# A nanobody against adenylate cyclase from Pseudomonadota

Target adenylate cyclase: MIEIERKFLLAGDGWRAAADQGVAIRQGYLTSEPGLSVRVRAKGERGYLTIKAGRDGMSRHEYEYEIPLVDAAAMLNTLAKPYPLIKRRYHVRHGAHLWEIDVFEGDNEGLVMAEVELQAANEKVELPPWVGPEVTGDPRFFNTYLAQRPFKTWRLSYRDLLAASVR

Starting nanobody, numbered sequentially like the target: QVQLQESGGGLVQPGGSLRLSCAASGFAIRYYAMRWYRQAPGEEREFVAFIIGVSGITNYADSVKGRFTISRDNGKNTLYLQMNSLKPEDTAVYFCVAQRDDGFQSWGQGTQVTVSS

All structures and effects on binding described here are computer predictions rather than measurements.

## CDR1 and the target's N-terminal stretch

What does Y31E do to the starting nanobody, our initial baseline? Binder Y31 rests against target I4, R6, A121 and T136 and hydrogen-bonds to the A121 backbone. Predicted affinity falls sharply, and the mutant has no reliable binding pose. Glutamate might seem a partner for R6, but it probably cannot replace a broad ring on this partly nonpolar surface.

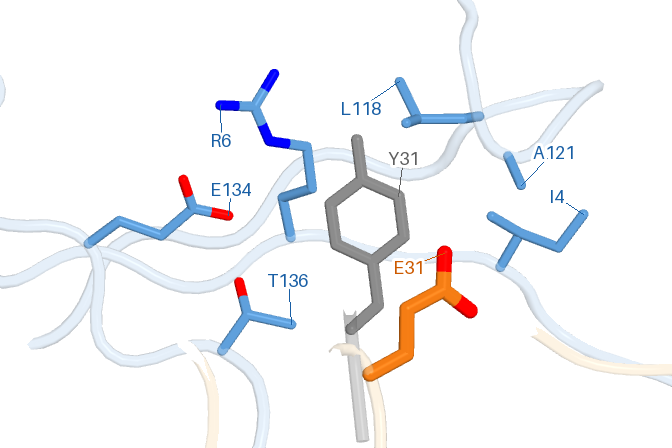
Y31E near target I4, R6, A121 and T136, with the old side chain gray, the new one orange and target residues blue. The close-ups each come from a single predicted structure, whose polar contacts are dashed; the discussion ignores those that don't recur across predictions.

How does A28I fare, where the binder's alanine only grazes target A121? It ranks about level with the baseline and is not kept. Isoleucine makes fuller contact with A121, but binder Y31 loses its packing and hydrogen bond there, so the gain and loss may cancel.

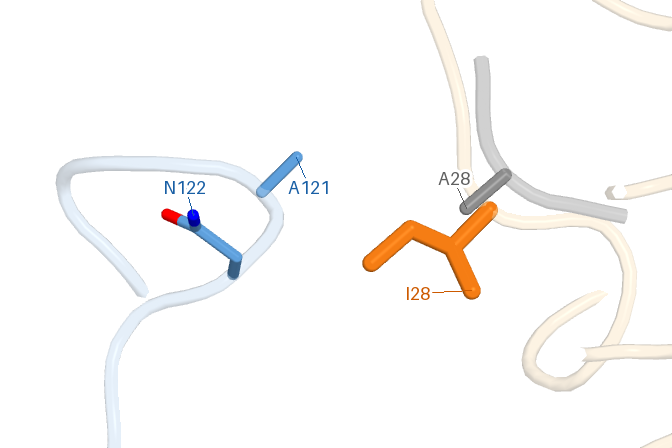
A28I beside target A121 and N122.

What about Y32E, which replaces a binder tyrosine lying lightly against target E3 and G137? This mutant ranks lower, and its placement on the target is uncertain. Removing the ring and bringing a negative charge near E3 could both contribute.

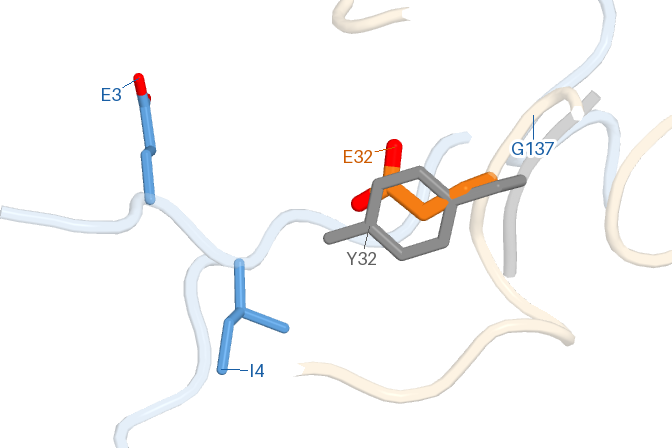
Y32E with target E3, I4 and G137.

## CDR2, CDR3 and the target's loops

What happens with V54D in CDR2? The binder's valine lies against target E134 and T136, and its backbone hydrogen-bonds to that of T136. Computed binding drops steeply, with no dependable pose to inspect. Aspartate plausibly gives up nonpolar contact while being repelled by E134.

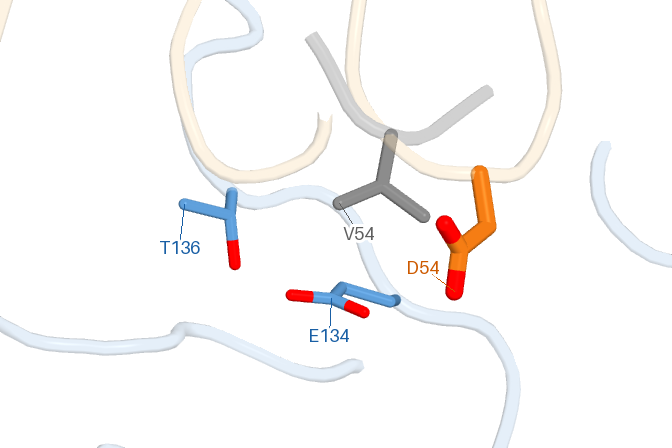
V54D next to target E134 and T136.

What is the effect of F104D in CDR3, where the binder's ring covers target G35, A53, G54 and R60? Predicted affinity hardly moves, and the baseline stands. D104 touches R60 and forms a salt bridge with it, while binder D102 loses its own bridge to that arginine. The new pairing may roughly offset the lost contacts.

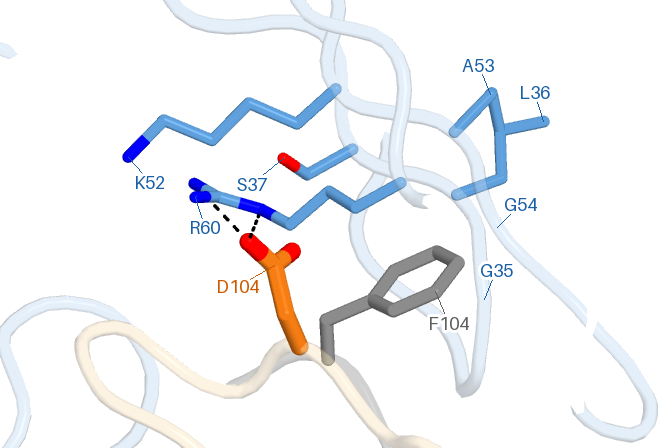
F104D among target G35, K52, A53, G54 and R60.

And F104Y, which adds a hydroxyl to that same ring? It too performs much like the baseline in silico and is set aside. Y104 leans on target R60 and hydrogen-bonds to it. Binder D102 exchanges its R60 salt bridge for one with target R39 and a hydrogen bond to target Y29. Alternative contacts seem to make position 104 tolerant.

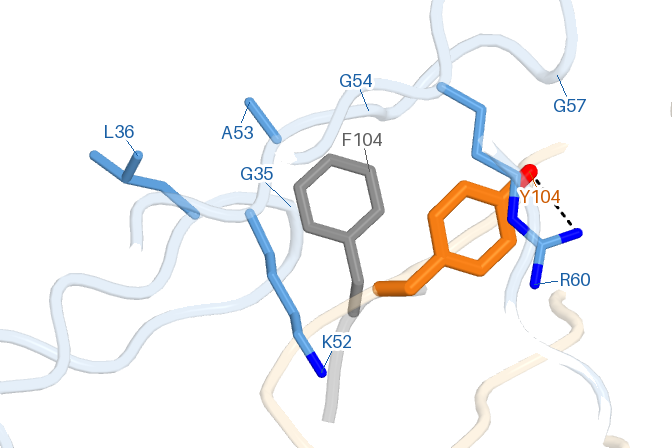
F104Y with target G35, A53, G54 and R60.

How does I57R compare, given that this CDR2 isoleucine has no consistent contact with the target? The mutant is predicted to bind more tightly and becomes the baseline. R57 forms a salt bridge with target D138, which apparently outweighs the nearby positive charge of target R140. Binder V2, F27 and Y32 also settle against target M58, while F104 leaves target G54, so the benefit may not be entirely local.

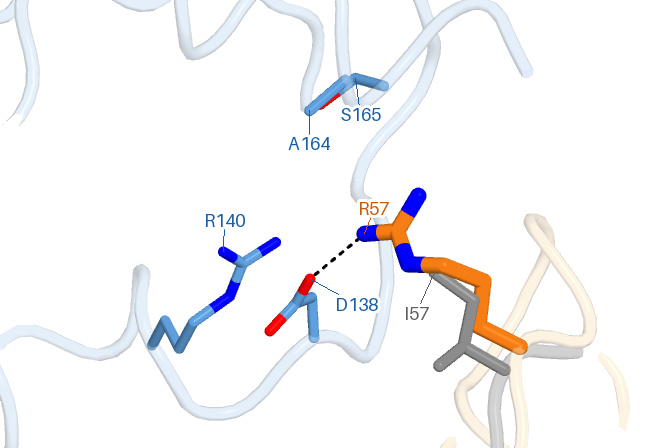
I57R near target D138 and R140.

## Around target R6, K7 and P139

What follows from Y31Q, with a neutral amide replacing the binder ring that meets target I4, R6, A121 and T136? The mutant ranks far below the new baseline, and no trustworthy pose emerges. Since glutamine is uncharged, glutamate's charge is unlikely to be the whole explanation for the earlier result. Both substitutions remove the ring and its hydroxyl.

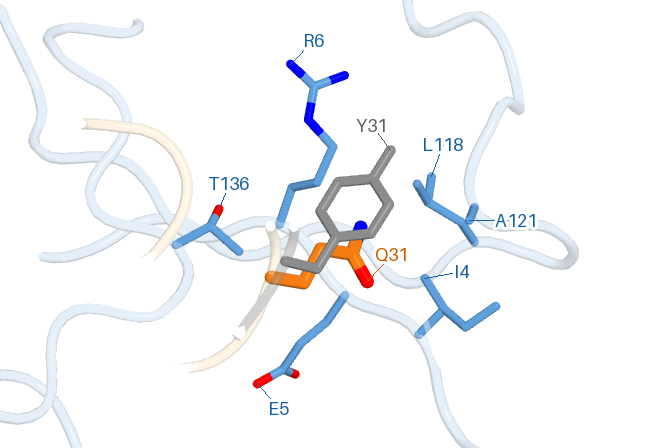
Y31Q amid target I4, R6, L118, A121 and T136.

What does D101T change in CDR3? The binder's aspartate touches target K7 and F142 and forms a salt bridge with K7, though it also lies near the like charge of target E5. Computed binding goes down by a wide margin, and the complex cannot be modelled with confidence. Threonine removes both the attraction and the repulsion, and its branched shape might disturb the loop. The cause remains unsettled.

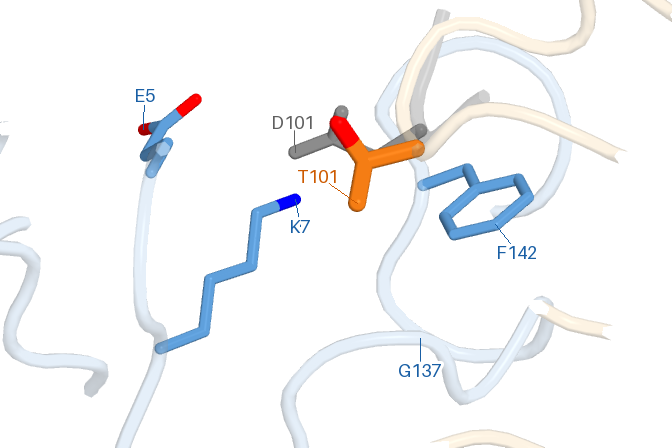
D101T beside target E5, K7 and F142.

Where does I52A land, shortening a CDR2 side chain that presses against target D138 and P139? It outperforms the baseline in silico and is carried forward with I57R. A52 merely brushes target G137, but binder G53 now makes a backbone hydrogen bond with G137, and binder F50 meets P139. Less bulk probably lets CDR2 sit closer.

In CDR3, F104 regains target G54, D101 stops packing against target K7, and S106 loses a hydrogen bond to the target's M58 backbone.

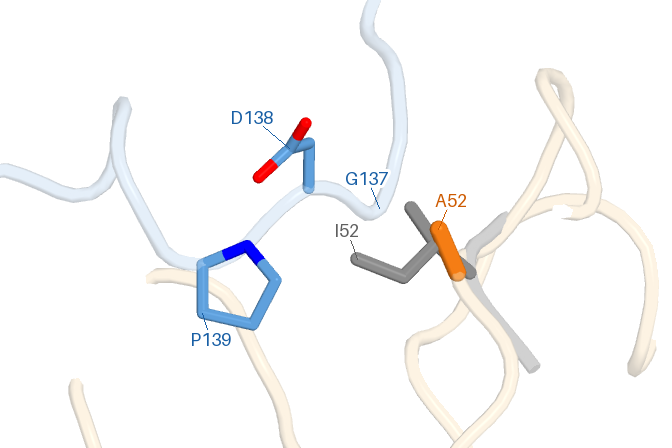
I52A facing target G137, D138 and P139.

## Around target I2, E3 and M58

How does Y32E behave now that the baseline carries I57R and I52A? Here the binder's tyrosine skims target I2, E3 and G137. The mutant ranks much lower. E32 keeps only a faint contact with G137, while binder D102 loses its salt bridge to target R60 and gains a hydrogen bond to target Y29. An acid again looks poorly matched to the neighbourhood of E3.

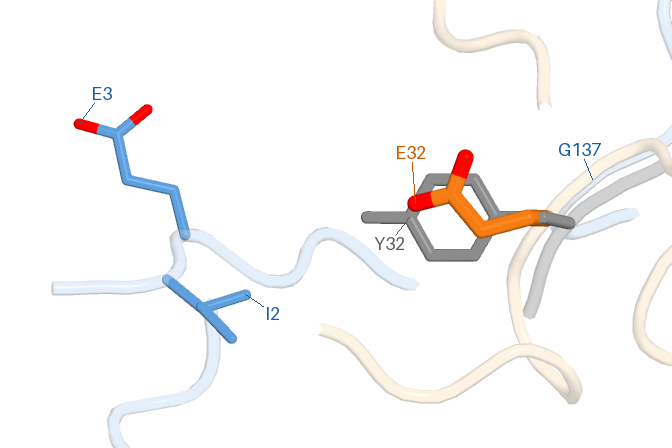
Y32E with target I2, E3 and G137.

What about Y32F, which removes only the hydroxyl from that lightly engaged tyrosine? Predicted affinity rises, and the substitution joins the baseline. F32 nestles against target I2, I4 and M58, suggesting that a wholly nonpolar ring suits this hydrophobic patch better than tyrosine or glutamate.

Nearby, binder F27 reaches I2, A98 reaches M58, and R100 forms a salt bridge with target E3. Binder F104 leaves target G54 and D101 loses its bridge to target K7, so that ion pair appears dispensable in this design.

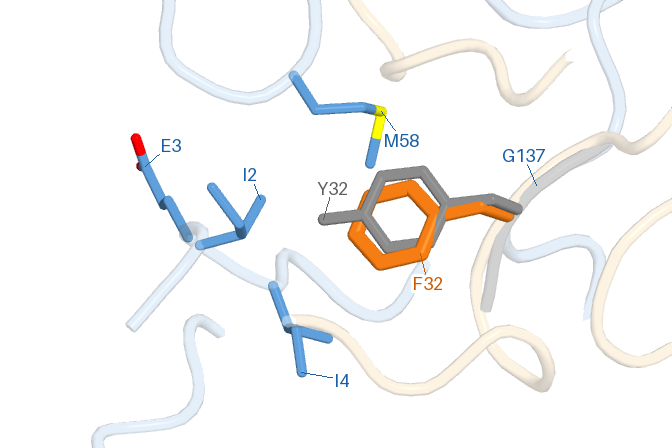
Y32F among target I2, E3, I4 and M58.

What happens when R100G strips away a CDR3 side chain? Besides pairing with target E3, binder R100 lies along target G57, M58 and R60 and hydrogen-bonds to the M58 backbone, despite R60's like charge. The mutant is predicted to bind more weakly.

The nanobody shifts, leaving G100 in slight contact with target F142. Binder V2 and F27 lose M58, and F32 loses target I4. Binder D101 regains its bridge to target K7 and hydrogen-bonds to the target's N143 backbone, and D102 adds a backbone hydrogen bond with R60, but these apparently do not compensate.

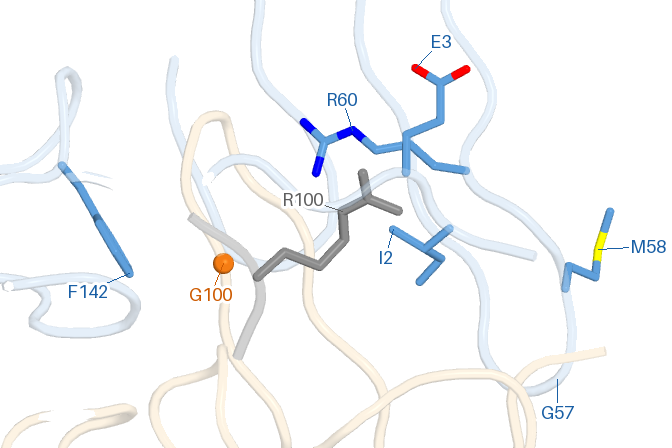
R100G near target E3, G57, M58, R60 and F142.

How does R100Q fare, putting a neutral polar side chain where arginine pairs with target E3 and lies along M58? It also underperforms in silico, so R100 stays. Q100 hydrogen-bonds to target R60 and binder F104 regains target G54, but the E3 bridge is gone, and binder V2, F27 and F32 all lose M58. Both mutants suggest that arginine helps organize the packing around this methionine.

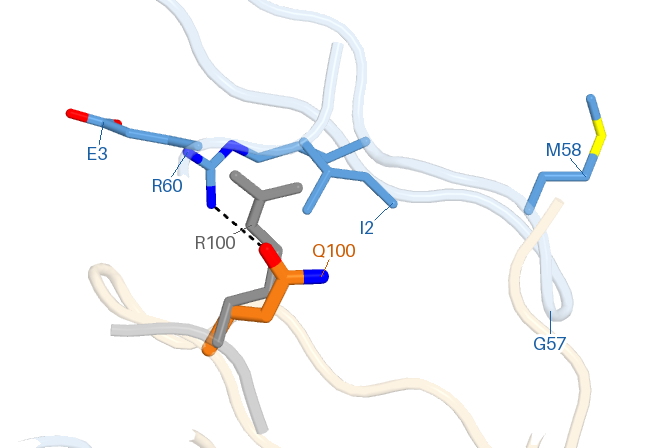
R100Q with target E3, G57, M58 and R60.

## Around target I4 and K52

What does a nonpolar substitution, Y31L, do in CDR1? In this baseline, binder Y31 contacts target I4, R6, L118 and T136 and hydrogen-bonds to the A121 backbone. Predicted affinity falls a long way. Leucine reaches only A121 and T136, and its side chain cannot hydrogen-bond.

Binder F32 also loses I4, A98 loses target M58, and R100 loses its bridge to target E3, although D101 pairs with target K7 and F104 meets target P34. Taken with glutamate and glutamine, this suggests that the site needs tyrosine's shape, its hydroxyl, or both.

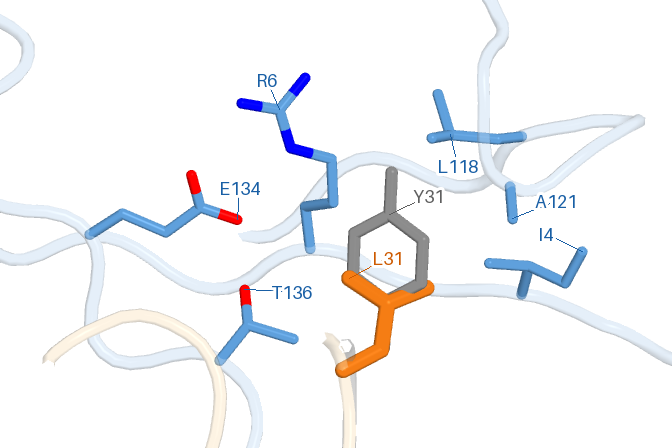
Y31L amid target I4, R6, L118, A121 and T136.

What comes of the charge reversal D102K in CDR3? The binder's aspartate sits against target K52 and forms salt bridges with K52 and R60. The mutant ranks far lower and is not kept. K102 pairs instead with target E5 and E115, close to the like charge of target R89.

Binder D101 regains its bridge to target K7 but now lies near the negative E115. Binder V2 and F27 lose target M58, and Y31 loses target L118. The basic K52 and R60 probably turn lysine away, and its new salt bridges do not appear to make up for the disruption.

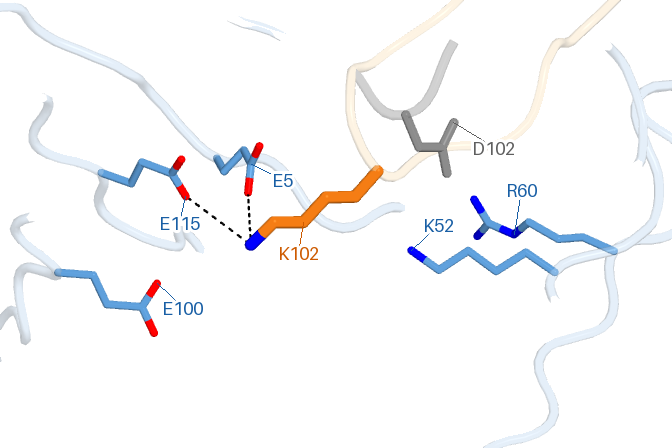
D102K with target E5, K52, R60 and E115.

## What this target wants from a binder

The best design combines Y32F, I52A and I57R. It ranks far above the starting nanobody, and its interface is predicted with confidence.

Final nanobody: QVQLQESGGGLVQPGGSLRLSCAASGFAIRYFAMRWYRQAPGEEREFVAFIAGVSGRTNYADSVKGRFTISRDNGKNTLYLQMNSLKPEDTAVYFCVAQRDDGFQSWGQGTQVTVSS

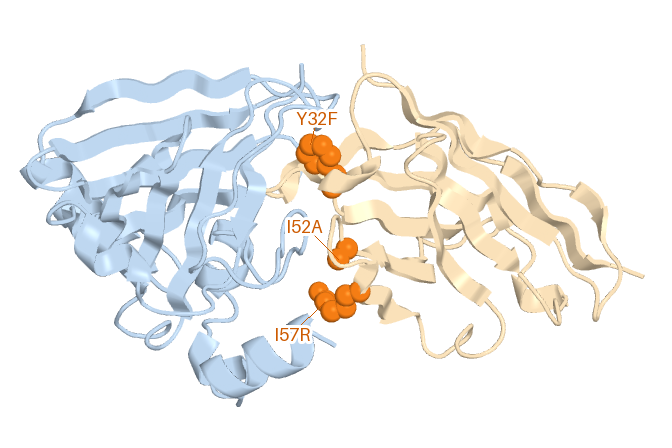
The final complex, with the target pale blue, the binder pale orange and side chains that differ from the start as orange spheres.

In CDR1, the predictions favor tyrosine at binder position 31, spanning target I4, R6, L118 and T136 and hydrogen-bonding to the A121 backbone. At 32 they favor phenylalanine, which shares the target's hydrophobic I2 and M58 patch with binder V2 and F27.

In CDR2, they favor a small residue at 52, leaving room for backbone pairing with target G137. Valine is preferred to aspartate at 54, beside target E134, and arginine at 57 supplies a partner for target D138.

In CDR3, they favor arginine at 100 for target E3 and M58, and aspartate at 102 for target K52 and R60. Aspartate is also preferred to threonine at 101, near target F142, although the reason is unclear. Binder positions 28 and 104 tolerate the substitutions tried, with no predicted gain.

The predictions argue against replacing binder Y31, placing acids at 32 or 54, shortening R100, or reversing the charge at 102. They favor judging each new contact together with its effect on the rest of the interface, especially the packing around target I4 and M58.